# Fitting a nanobody to the helical surface of a GTP-binding protein

The site on this GTP-binding protein posed a mixed chemical problem. Its helices carried leucine, methionine and tyrosine among glutamates and polar residues, beside a loop with accessible backbone. A binder had to cover greasy side chains without stranding polar groups away from water or a partner.

Target sequence: MSLEKHDLIHELPESKEAIHLLKTNSTHFAKLFDEYHEVDHAVHRVETGAENTSDEYLENLKKKRLNLKDQLFSMIREYEASTAS

Starting nanobody (VHH): QVQLVESGGGLVQPGGSLRLSCAASGSISSALIVGWYRQAPGEQRESVASMLPGGKTKYADSVKGRFTISRDNAKNTVALQMNSLKPEDTAVYYCHALRIEGPRLIHYWGQGTQVTVSS

Modelled complex:
């Protein structure tokens, strides 16, 4: 069981520029970004024992985190594919 | 909604120059990316030049140093200055814009303008 943070920047360090640009240019992306990190922090508190919850509640948090991550990654990938390289 | 219309294509000798222009019907200043793609017969459409937020530019390796993208927000236009043209630059050139529209990134394309480089 990993107790690591799932910070988006640490998971996609090569996409730091895209993340910054999308945060500053999309209210939708910025909202999803903040929501992702709020949910990730909640998962971290449960997994480190700082907060007690049911196994079902923790699983639902992890599902929400994954869904938010997928939406964020989809926007990041589409932005990066649209640039000349 | 944005409509893009290219102009400035034509026939030119190797080593010559052309300037392509793209007129937009909606605000292009709000586009996240503006750029130019090209497609030669029987080939995939490829990115040639892009202008990113903050005015950063990127170019395909095959055109670096020869092509320059520029943007005029007052005239709502994007241009591609093409110098030292080669026969392998022969293609249909398309104007492109990427806009954020709610939860989506939306691609806009022009109809294309033919560039032919031939001796």
């Amino acid at each position: 069981m990993s107790l690591e943070k799932h910070d988006l920047i640490h998971e996609l360090p090569e996409s730091k520029e895209a993340i910054h640009l999308l945060k500053t240019n999309s209210t939708h992306f910025a909202k999803l970004f903040d929501e992702y990190h709020e949910v990730d922090h909640a998962v971290h508190r449960v997994e480190t024992g700082a907060e007690n919850t049911s196994d079902e509640y923790l699983e639902n948090l992890k599902k929400k985190r994954l869904n938010l991550k997928d939406q964020l990654f989809s926007m990041i990938r589409e932005y990066e594919a649209s640039t000349a390289s | 909604q944005v409509q893009l219309v290219e102009s400035g294509g034509g026939l030119v000798q190797p080593g010559g120059s052309l300037r392509l222009s793209c007129a937009a019907s909606g605000s292009i200043s709000s586009a996240l990316i503006v750029g130019w793609y090209r497609q030669a017969p029987g080939e995939q459409r490829e990115s040639v030049a892009s202008m990113l937020p903050g005015g950063k530019t990127k170019y395909a390796d095959s055109v670096k140093g020869r092509f320059t993208i520029s943007r005029d927000n007052a005239k709502n236009t994007v241009a591609l200055q093409m110098n030292s043209l080669k026969p392998e630059d022969t293609a249909v050139y398309y104007c492109h814009a990427l806009r954020i529209e709610g939860p989506r990134l939306i691609h806009y394309w022009g109809q294309g303008t033919q560039v032919t480089v031939s001796s």

All structures and binding effects were predicted from modelled interfaces, not measured. Numbering runs sequentially along each chain, without an antibody scheme. Every replacement was made in the binder, on the best design so far, called the reference.

## 1. p.Leu98Phe and p.Pro103Tyr

With p.Leu98Phe and p.Pro103Tyr included, the binder was predicted to underperform the starting reference badly. In CDR3, Leu98 had rested against target Tyr79, and Pro103 against target His28. The larger rings may have crowded the interface, but no reliable pose emerged.

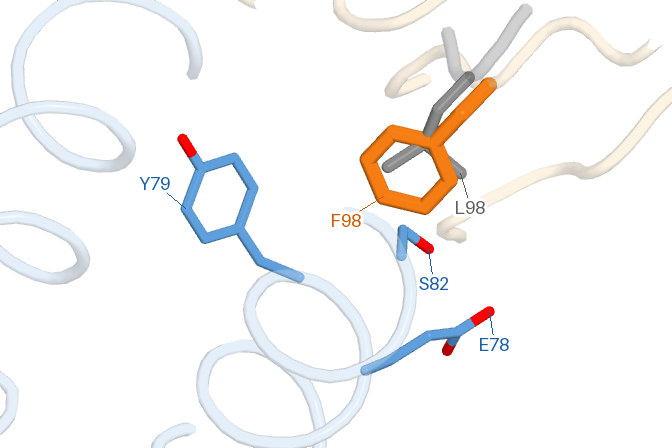
Replacement p.Leu98Phe near target Glu78, Tyr79 and Ser82, with the old side chain gray, the new orange and target residues blue. Throughout, dashed lines are the polar contacts of just the one model drawn; only those that persist from model to model count as bonds in the text.

## 2. p.Pro53Gly and p.Leu98Val

The pair p.Pro53Gly and p.Leu98Val ranked below the reference in predicted binding. CDR2 Pro53 had touched target Leu21, and binder Leu98 target Tyr79. The variant's placement was uncertain, but both replacements removed nonpolar surface, and glycine may have loosened the loop.

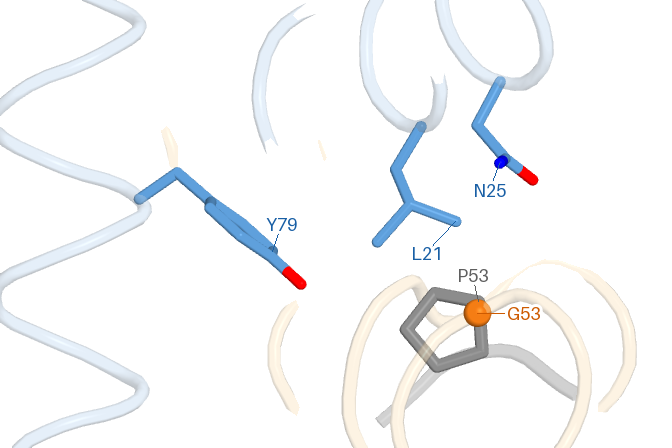
Replacement p.Pro53Gly beside target Leu21, Asn25 and Tyr79.

## 3. p.Lys58Met and p.His96Thr

With p.Lys58Met and p.His96Thr introduced, predicted affinity fell sharply. CDR2 Lys58 had lain against target Ala84, while CDR3 His96 grazed target Ser82. These modest contacts did not explain the loss, and the variant could not be placed reliably.

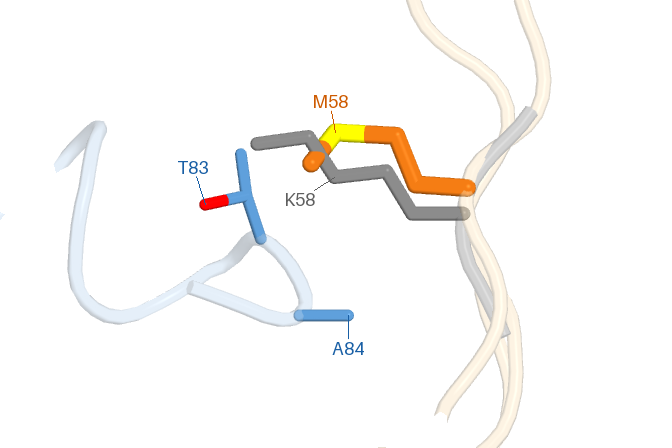
Replacement p.Lys58Met beside target Thr83 and Ala84.

## 4. p.Ser50Leu and p.Leu52Tyr

Replacements p.Ser50Leu and p.Leu52Tyr gave a binder predicted to be poorer than the reference. In CDR2, Ser50 had hydrogen-bonded to the target's Ala84 backbone, and Leu52 had met target Thr83. The new pose was unresolved, but leucine lacks the hydroxyl for such a bond.

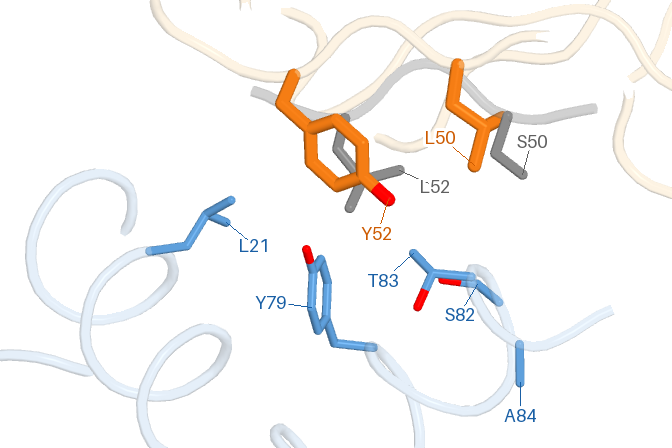
Replacements p.Leu52Tyr and p.Ser50Leu near target Leu21, Tyr79, Thr83 and Ala84.

## 5. p.Gly54Asn and p.Leu105Trp

For the p.Gly54Asn and p.Leu105Trp variant, predicted affinity rose. CDR2 Asn54 reached target Leu21, where glycine had made no steady contact. CDR3 Trp105 kept leucine's target partners, Met75, Glu78 and Tyr79, perhaps covering them more fully. Neighbours also shifted, with binder Leu52 moving from target Thr83 to Leu21. Either replacement could have helped, and both entered the reference.

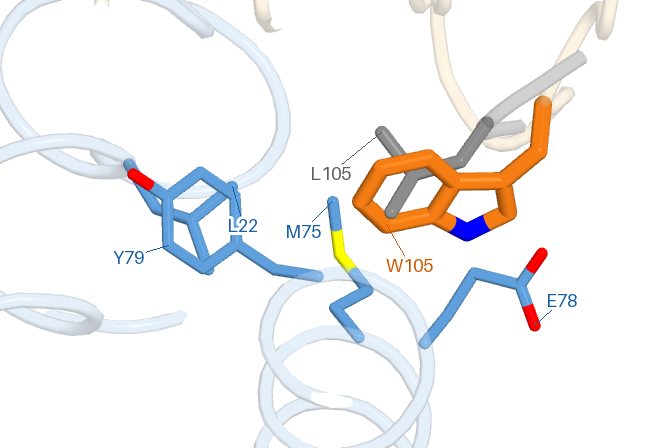
Replacement p.Leu105Trp among target Leu22, Met75, Glu78 and Tyr79.

## 6. p.Ser50Asp and p.Lys56Arg

Carrying p.Ser50Asp and p.Lys56Arg, the binder was expected to trail far behind the reference. Binder Ser50 had touched target Thr83 and bonded to the Ala84 backbone, while CDR2 Lys56 formed a salt bridge with target Glu17. No dependable pose resulted. Burying aspartate's charge may have been costly, or arginine's shape may have suited the bridge poorly.

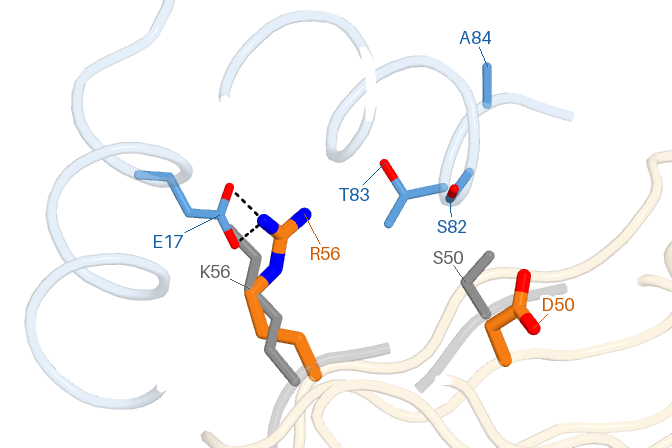
Replacements p.Ser50Asp and p.Lys56Arg near target Glu17, Thr83 and Ala84.

## 7. p.Pro53Ile and p.Arg104Thr

The pair p.Pro53Ile and p.Arg104Thr outperformed the reference in predicted binding. Like proline, binder Ile53 met target Leu21 and Asn25, while CDR3 position 104 had no steady contact before or after. Binder Trp105 gained target Leu22, suggesting that the loops had resettled, though some contacts elsewhere lapsed. Both replacements were kept.

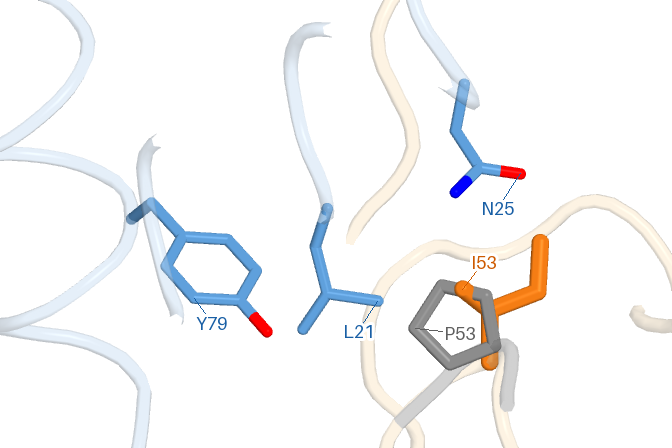
Replacement p.Pro53Ile beside target Leu21, Asn25 and Tyr79.

## 8. p.Asn54Gln and p.Lys58Gly

Once p.Asn54Gln and p.Lys58Gly were introduced, computed affinity dropped steeply. Either amide at binder position 54 only brushed target Leu21. Binder Lys58, however, had paired with target Glu17 and leaned on Ala84 in this reference, whereas glycine merely grazed Ala84. Losing that long, charged side chain was the likelier cause.

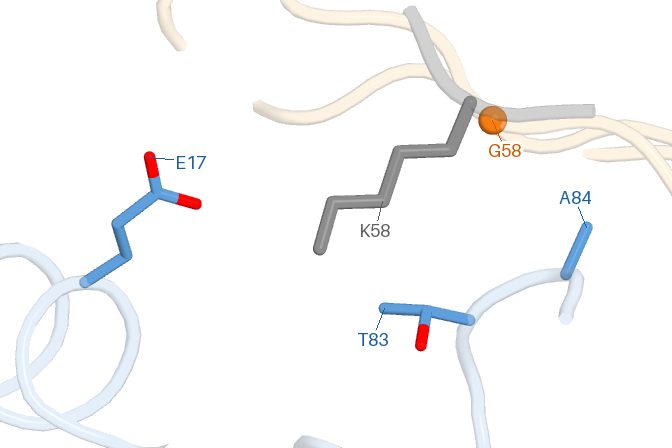
Replacement p.Lys58Gly near target Glu17, Thr83 and Ala84.

## 9. p.Ile100Val and p.Trp105Leu

Replacements p.Ile100Val and p.Trp105Leu left predicted binding on par with the reference, which was retained. CDR3 Val100 settled against target Ser26, which isoleucine had only skimmed. Binder Leu105 preserved contact with target Leu22, Met75, Glu78 and Tyr79, suggesting that this patch did not require an aromatic ring.

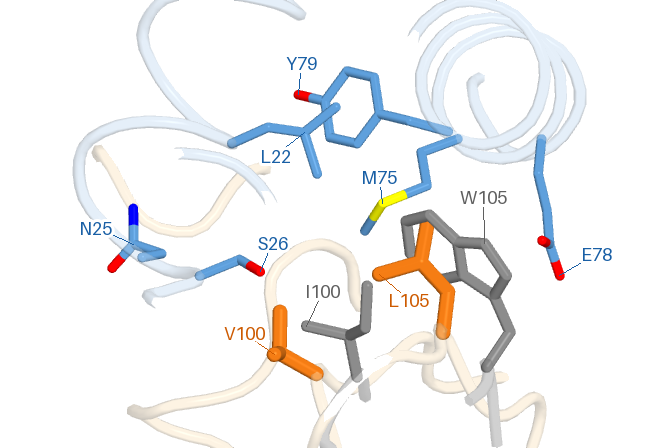
Replacements p.Trp105Leu and p.Ile100Val near target Leu22, Ser26, Met75 and Tyr79.

## 10. p.Ile100Asn and p.Trp105Arg

For the p.Ile100Asn and p.Trp105Arg variant, predicted affinity fell far below the reference. Binder Ile100 had made only glancing contacts, but Trp105 had covered the largely nonpolar patch around target Met75. Polar replacements probably suited this surface poorly despite nearby target Glu78, although no trustworthy pose was available.

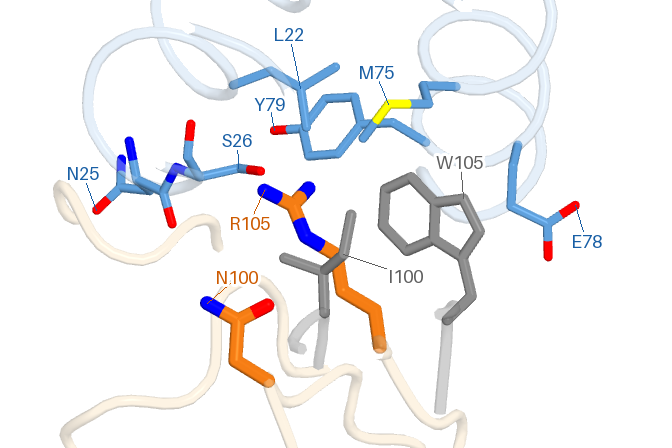
Replacements p.Trp105Arg and p.Ile100Asn, laid onto the earlier design's pose, near target Asn25, Met75, Glu78 and Tyr79.

## 11. p.Ile33Val and p.Trp105Leu

With p.Ile33Val and p.Trp105Leu included, the binder was predicted to track the reference closely. CDR1 Val33 kept target Tyr79 and Thr83 but lost Ser82, and binder Leu105 lost only target Leu22. New contacts from binder Leu52 and Leu98 to target Tyr79 may have compensated. Neither replacement was adopted.

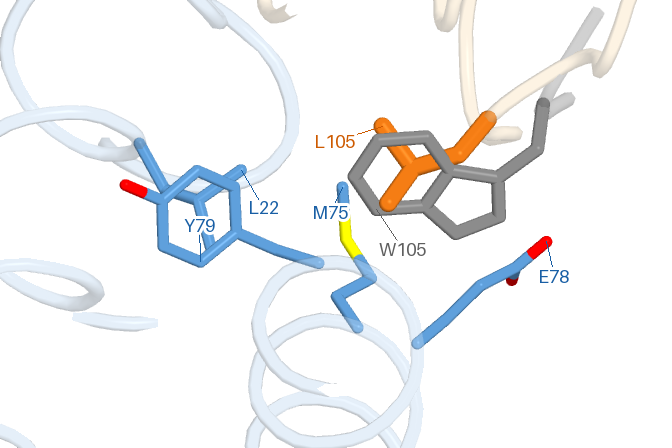
Replacement p.Trp105Leu among target Leu22, Met75, Glu78 and Tyr79.

## 12. p.Trp105Ile and p.His107Lys

The pair p.Trp105Ile and p.His107Lys greatly underperformed the reference in predicted binding. CDR3 His107 had hydrogen-bonded to target Glu78, which binder Trp105 also touched. The new geometry was uncertain. Lysine may have missed that bond, or isoleucine, branching nearer the backbone than leucine, may have fitted badly.

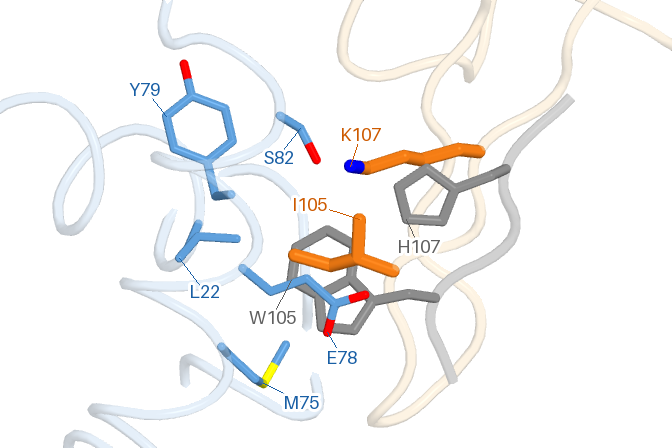
Replacements p.Trp105Ile and p.His107Lys near target Met75, Glu78 and Tyr79.

## 13. p.Leu32Met and p.Leu52Ala

With p.Leu32Met and p.Leu52Ala introduced, predicted affinity rose. CDR1 Met32 retained target Asn25 and Tyr79 and added Leu21 and Leu22, plausibly because its flexible, unbranched chain reached farther. Binder Ala52 largely withdrew from target Leu21, perhaps making room, and binder Trp105 gained a hydrogen bond to the target's Met75 backbone. Both replacements joined the reference, their separate contributions unknown.

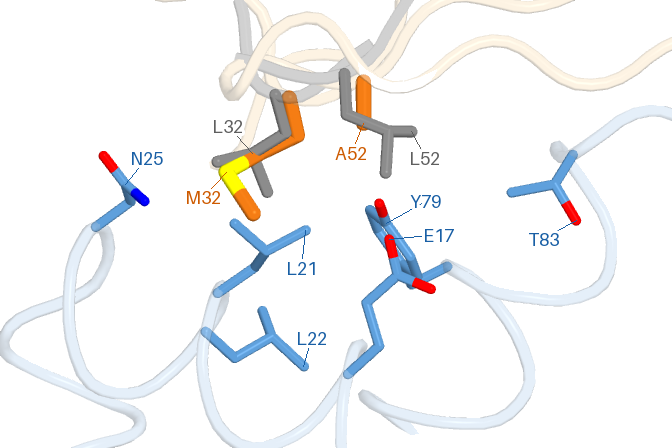
Replacements p.Leu32Met and p.Leu52Ala near target Leu21, Leu22, Asn25 and Tyr79.

## 14. p.Gly55Asp and p.Gly102Val

Replacements p.Gly55Asp and p.Gly102Val yielded a binder expected to be weaker than the reference. CDR2 position 55 remained without a steady partner. CDR3 Val102 pressed on target His28, which glycine had grazed, but binder Pro103 lost that contact. Removing the glycines may also have strained the loops.

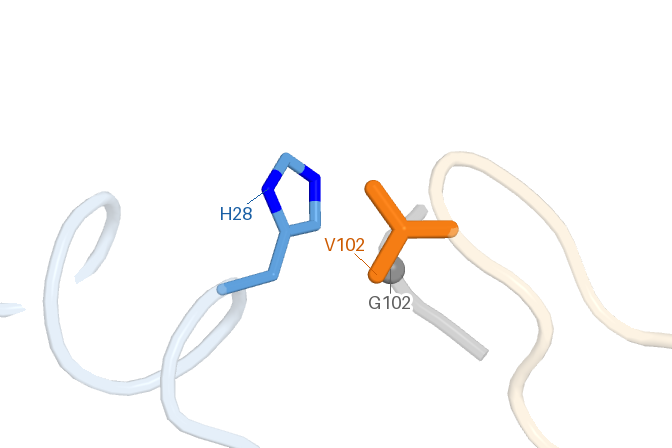
Replacement p.Gly102Val beside target His28.

## 15. p.Asn54Ser and p.Ile100Met

For the p.Asn54Ser and p.Ile100Met variant, modelled affinity fell. The shorter binder Ser54 scarcely reached target Leu21, asparagine's partner. Binder Met100 touched target Met75 as isoleucine had, but binder Trp105 lost its packing there. Either loss could have mattered.

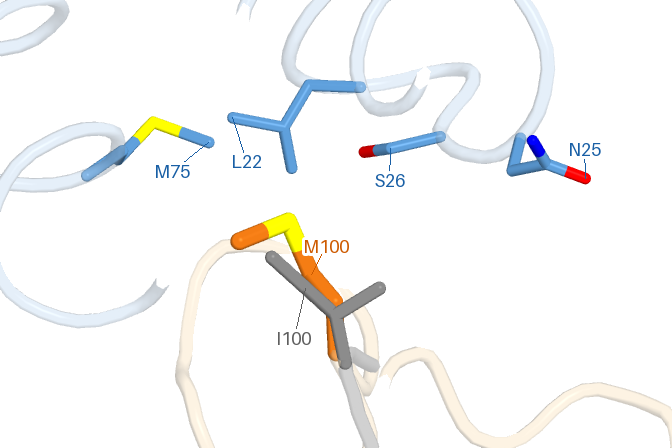
Replacement p.Ile100Met near target Leu22, Asn25, Ser26 and Met75.

## 16. p.Gly102Ala and p.Trp105Gln

Carrying p.Gly102Ala and p.Trp105Gln, the binder was predicted to fall far short of the reference. Binder Ala102 took over target His28 from binder Pro103, as valine had. Binder Gln105 still met target Met75 and Glu78 but lost Leu22, Tyr79 and the backbone hydrogen bond, probably leaving the greasy patch poorly covered.

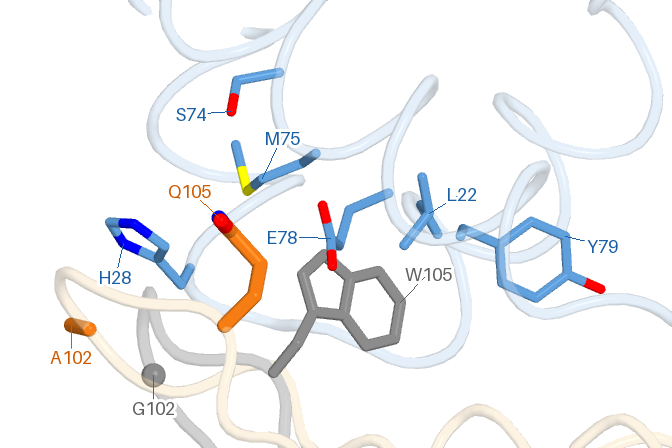
Replacements p.Trp105Gln and p.Gly102Ala near target Leu22, His28, Met75 and Tyr79.

## 17. p.Met32Trp and p.Lys56Arg

The pair p.Met32Trp and p.Lys56Arg ranked far below the reference in predicted binding. No convincing pose formed. Tryptophan may have been too bulky for methionine's place among target Leu21, Leu22, Asn25 and Tyr79. Arginine, also present in round 6, may have disturbed the salt bridge to target Glu17.

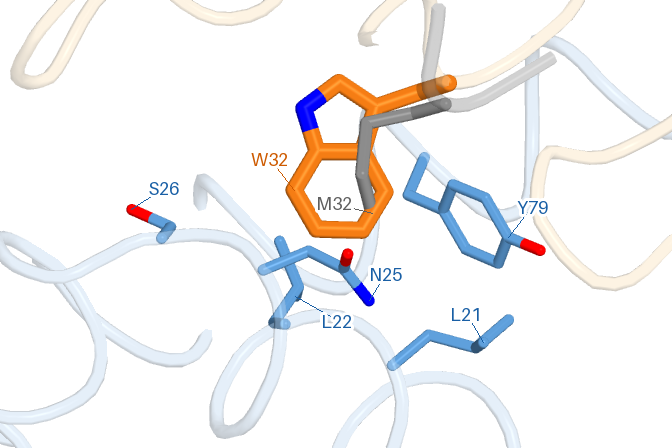
Replacement p.Met32Trp near target Leu21, Leu22, Asn25 and Tyr79.

## 18. p.Tyr59Asp and p.Ile100Val

After p.Tyr59Asp and p.Ile100Val were introduced, predicted affinity held about steady. CDR2 position 59 only skimmed target Ala84 and Ser85 in either form, perhaps explaining its tolerance of charge. Binder Val100 eased away from target Met75, and binder Trp105 lost its hydrogen bond, without evident net cost. The reference stayed unchanged.

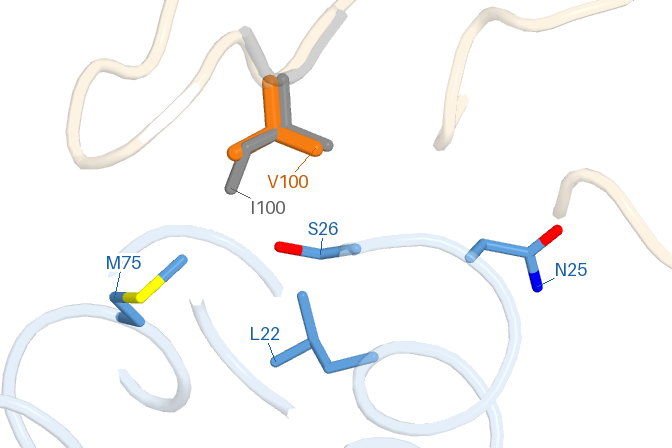
Replacement p.Ile100Val near target Leu22, Asn25, Ser26 and Met75.

## 19. p.Asn54Leu and p.Lys58Arg

Replacements p.Asn54Leu and p.Lys58Arg produced a binder predicted to be much poorer than the reference. Binder Asn54 had contacted target Leu21, and binder Lys58 target Ala84. Without a reliable new pose, the contacts left the loss unexplained.

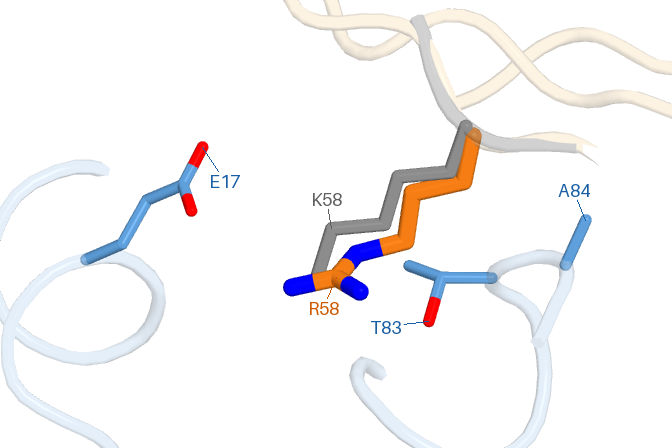
Replacement p.Lys58Arg, laid onto the earlier design's pose, near target Glu17, Thr83 and Ala84.

## What the predictions favored

The best design came from round 13 and was predicted to bind far better than the start, with a confidently modelled interface. It carried p.Leu32Met, p.Leu52Ala, p.Pro53Ile, p.Gly54Asn, p.Arg104Thr and p.Leu105Trp.

Final sequence: QVQLVESGGGLVQPGGSLRLSCAASGSISSAMIVGWYRQAPGEQRESVASMAINGKTKYADSVKGRFTISRDNAKNTVALQMNSLKPEDTAVYYCHALRIEGPTWIHYWGQGTQVTVSS

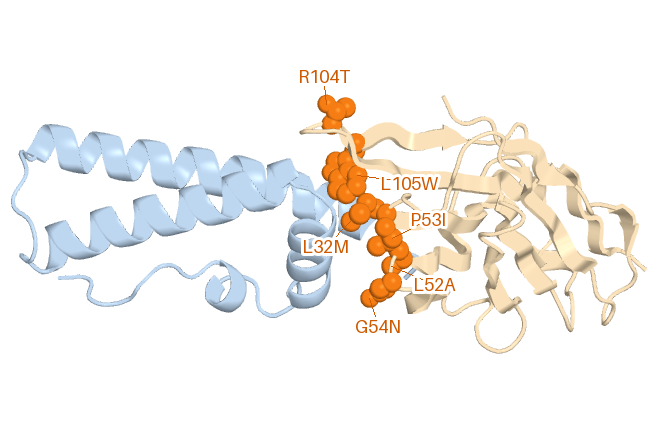
The final complex, with the target pale blue, the binder pale orange and side chains differing from the start as orange spheres.

The predictions favored nonpolar coverage of target Leu21, Leu22, Met75 and Tyr79. In the binder, that meant flexible methionine at 32, isoleucine or valine at 33 and 100, and tryptophan at 105, where leucine also served. CDR2 did best with small Ala52 beside Ile53 and Asn54. Polar anchors surrounded this core: binder Ser50 to the target's Ala84 backbone, binder Lys56 to target Glu17, and binder His107 to target Glu78.

Because replacements came in pairs, individual cautions remained inferences. The predictions favored keeping those anchors along with binder Lys58, Leu98 and Gly102, and avoiding a bulky ring at 32 or a polar or charged side chain at 105.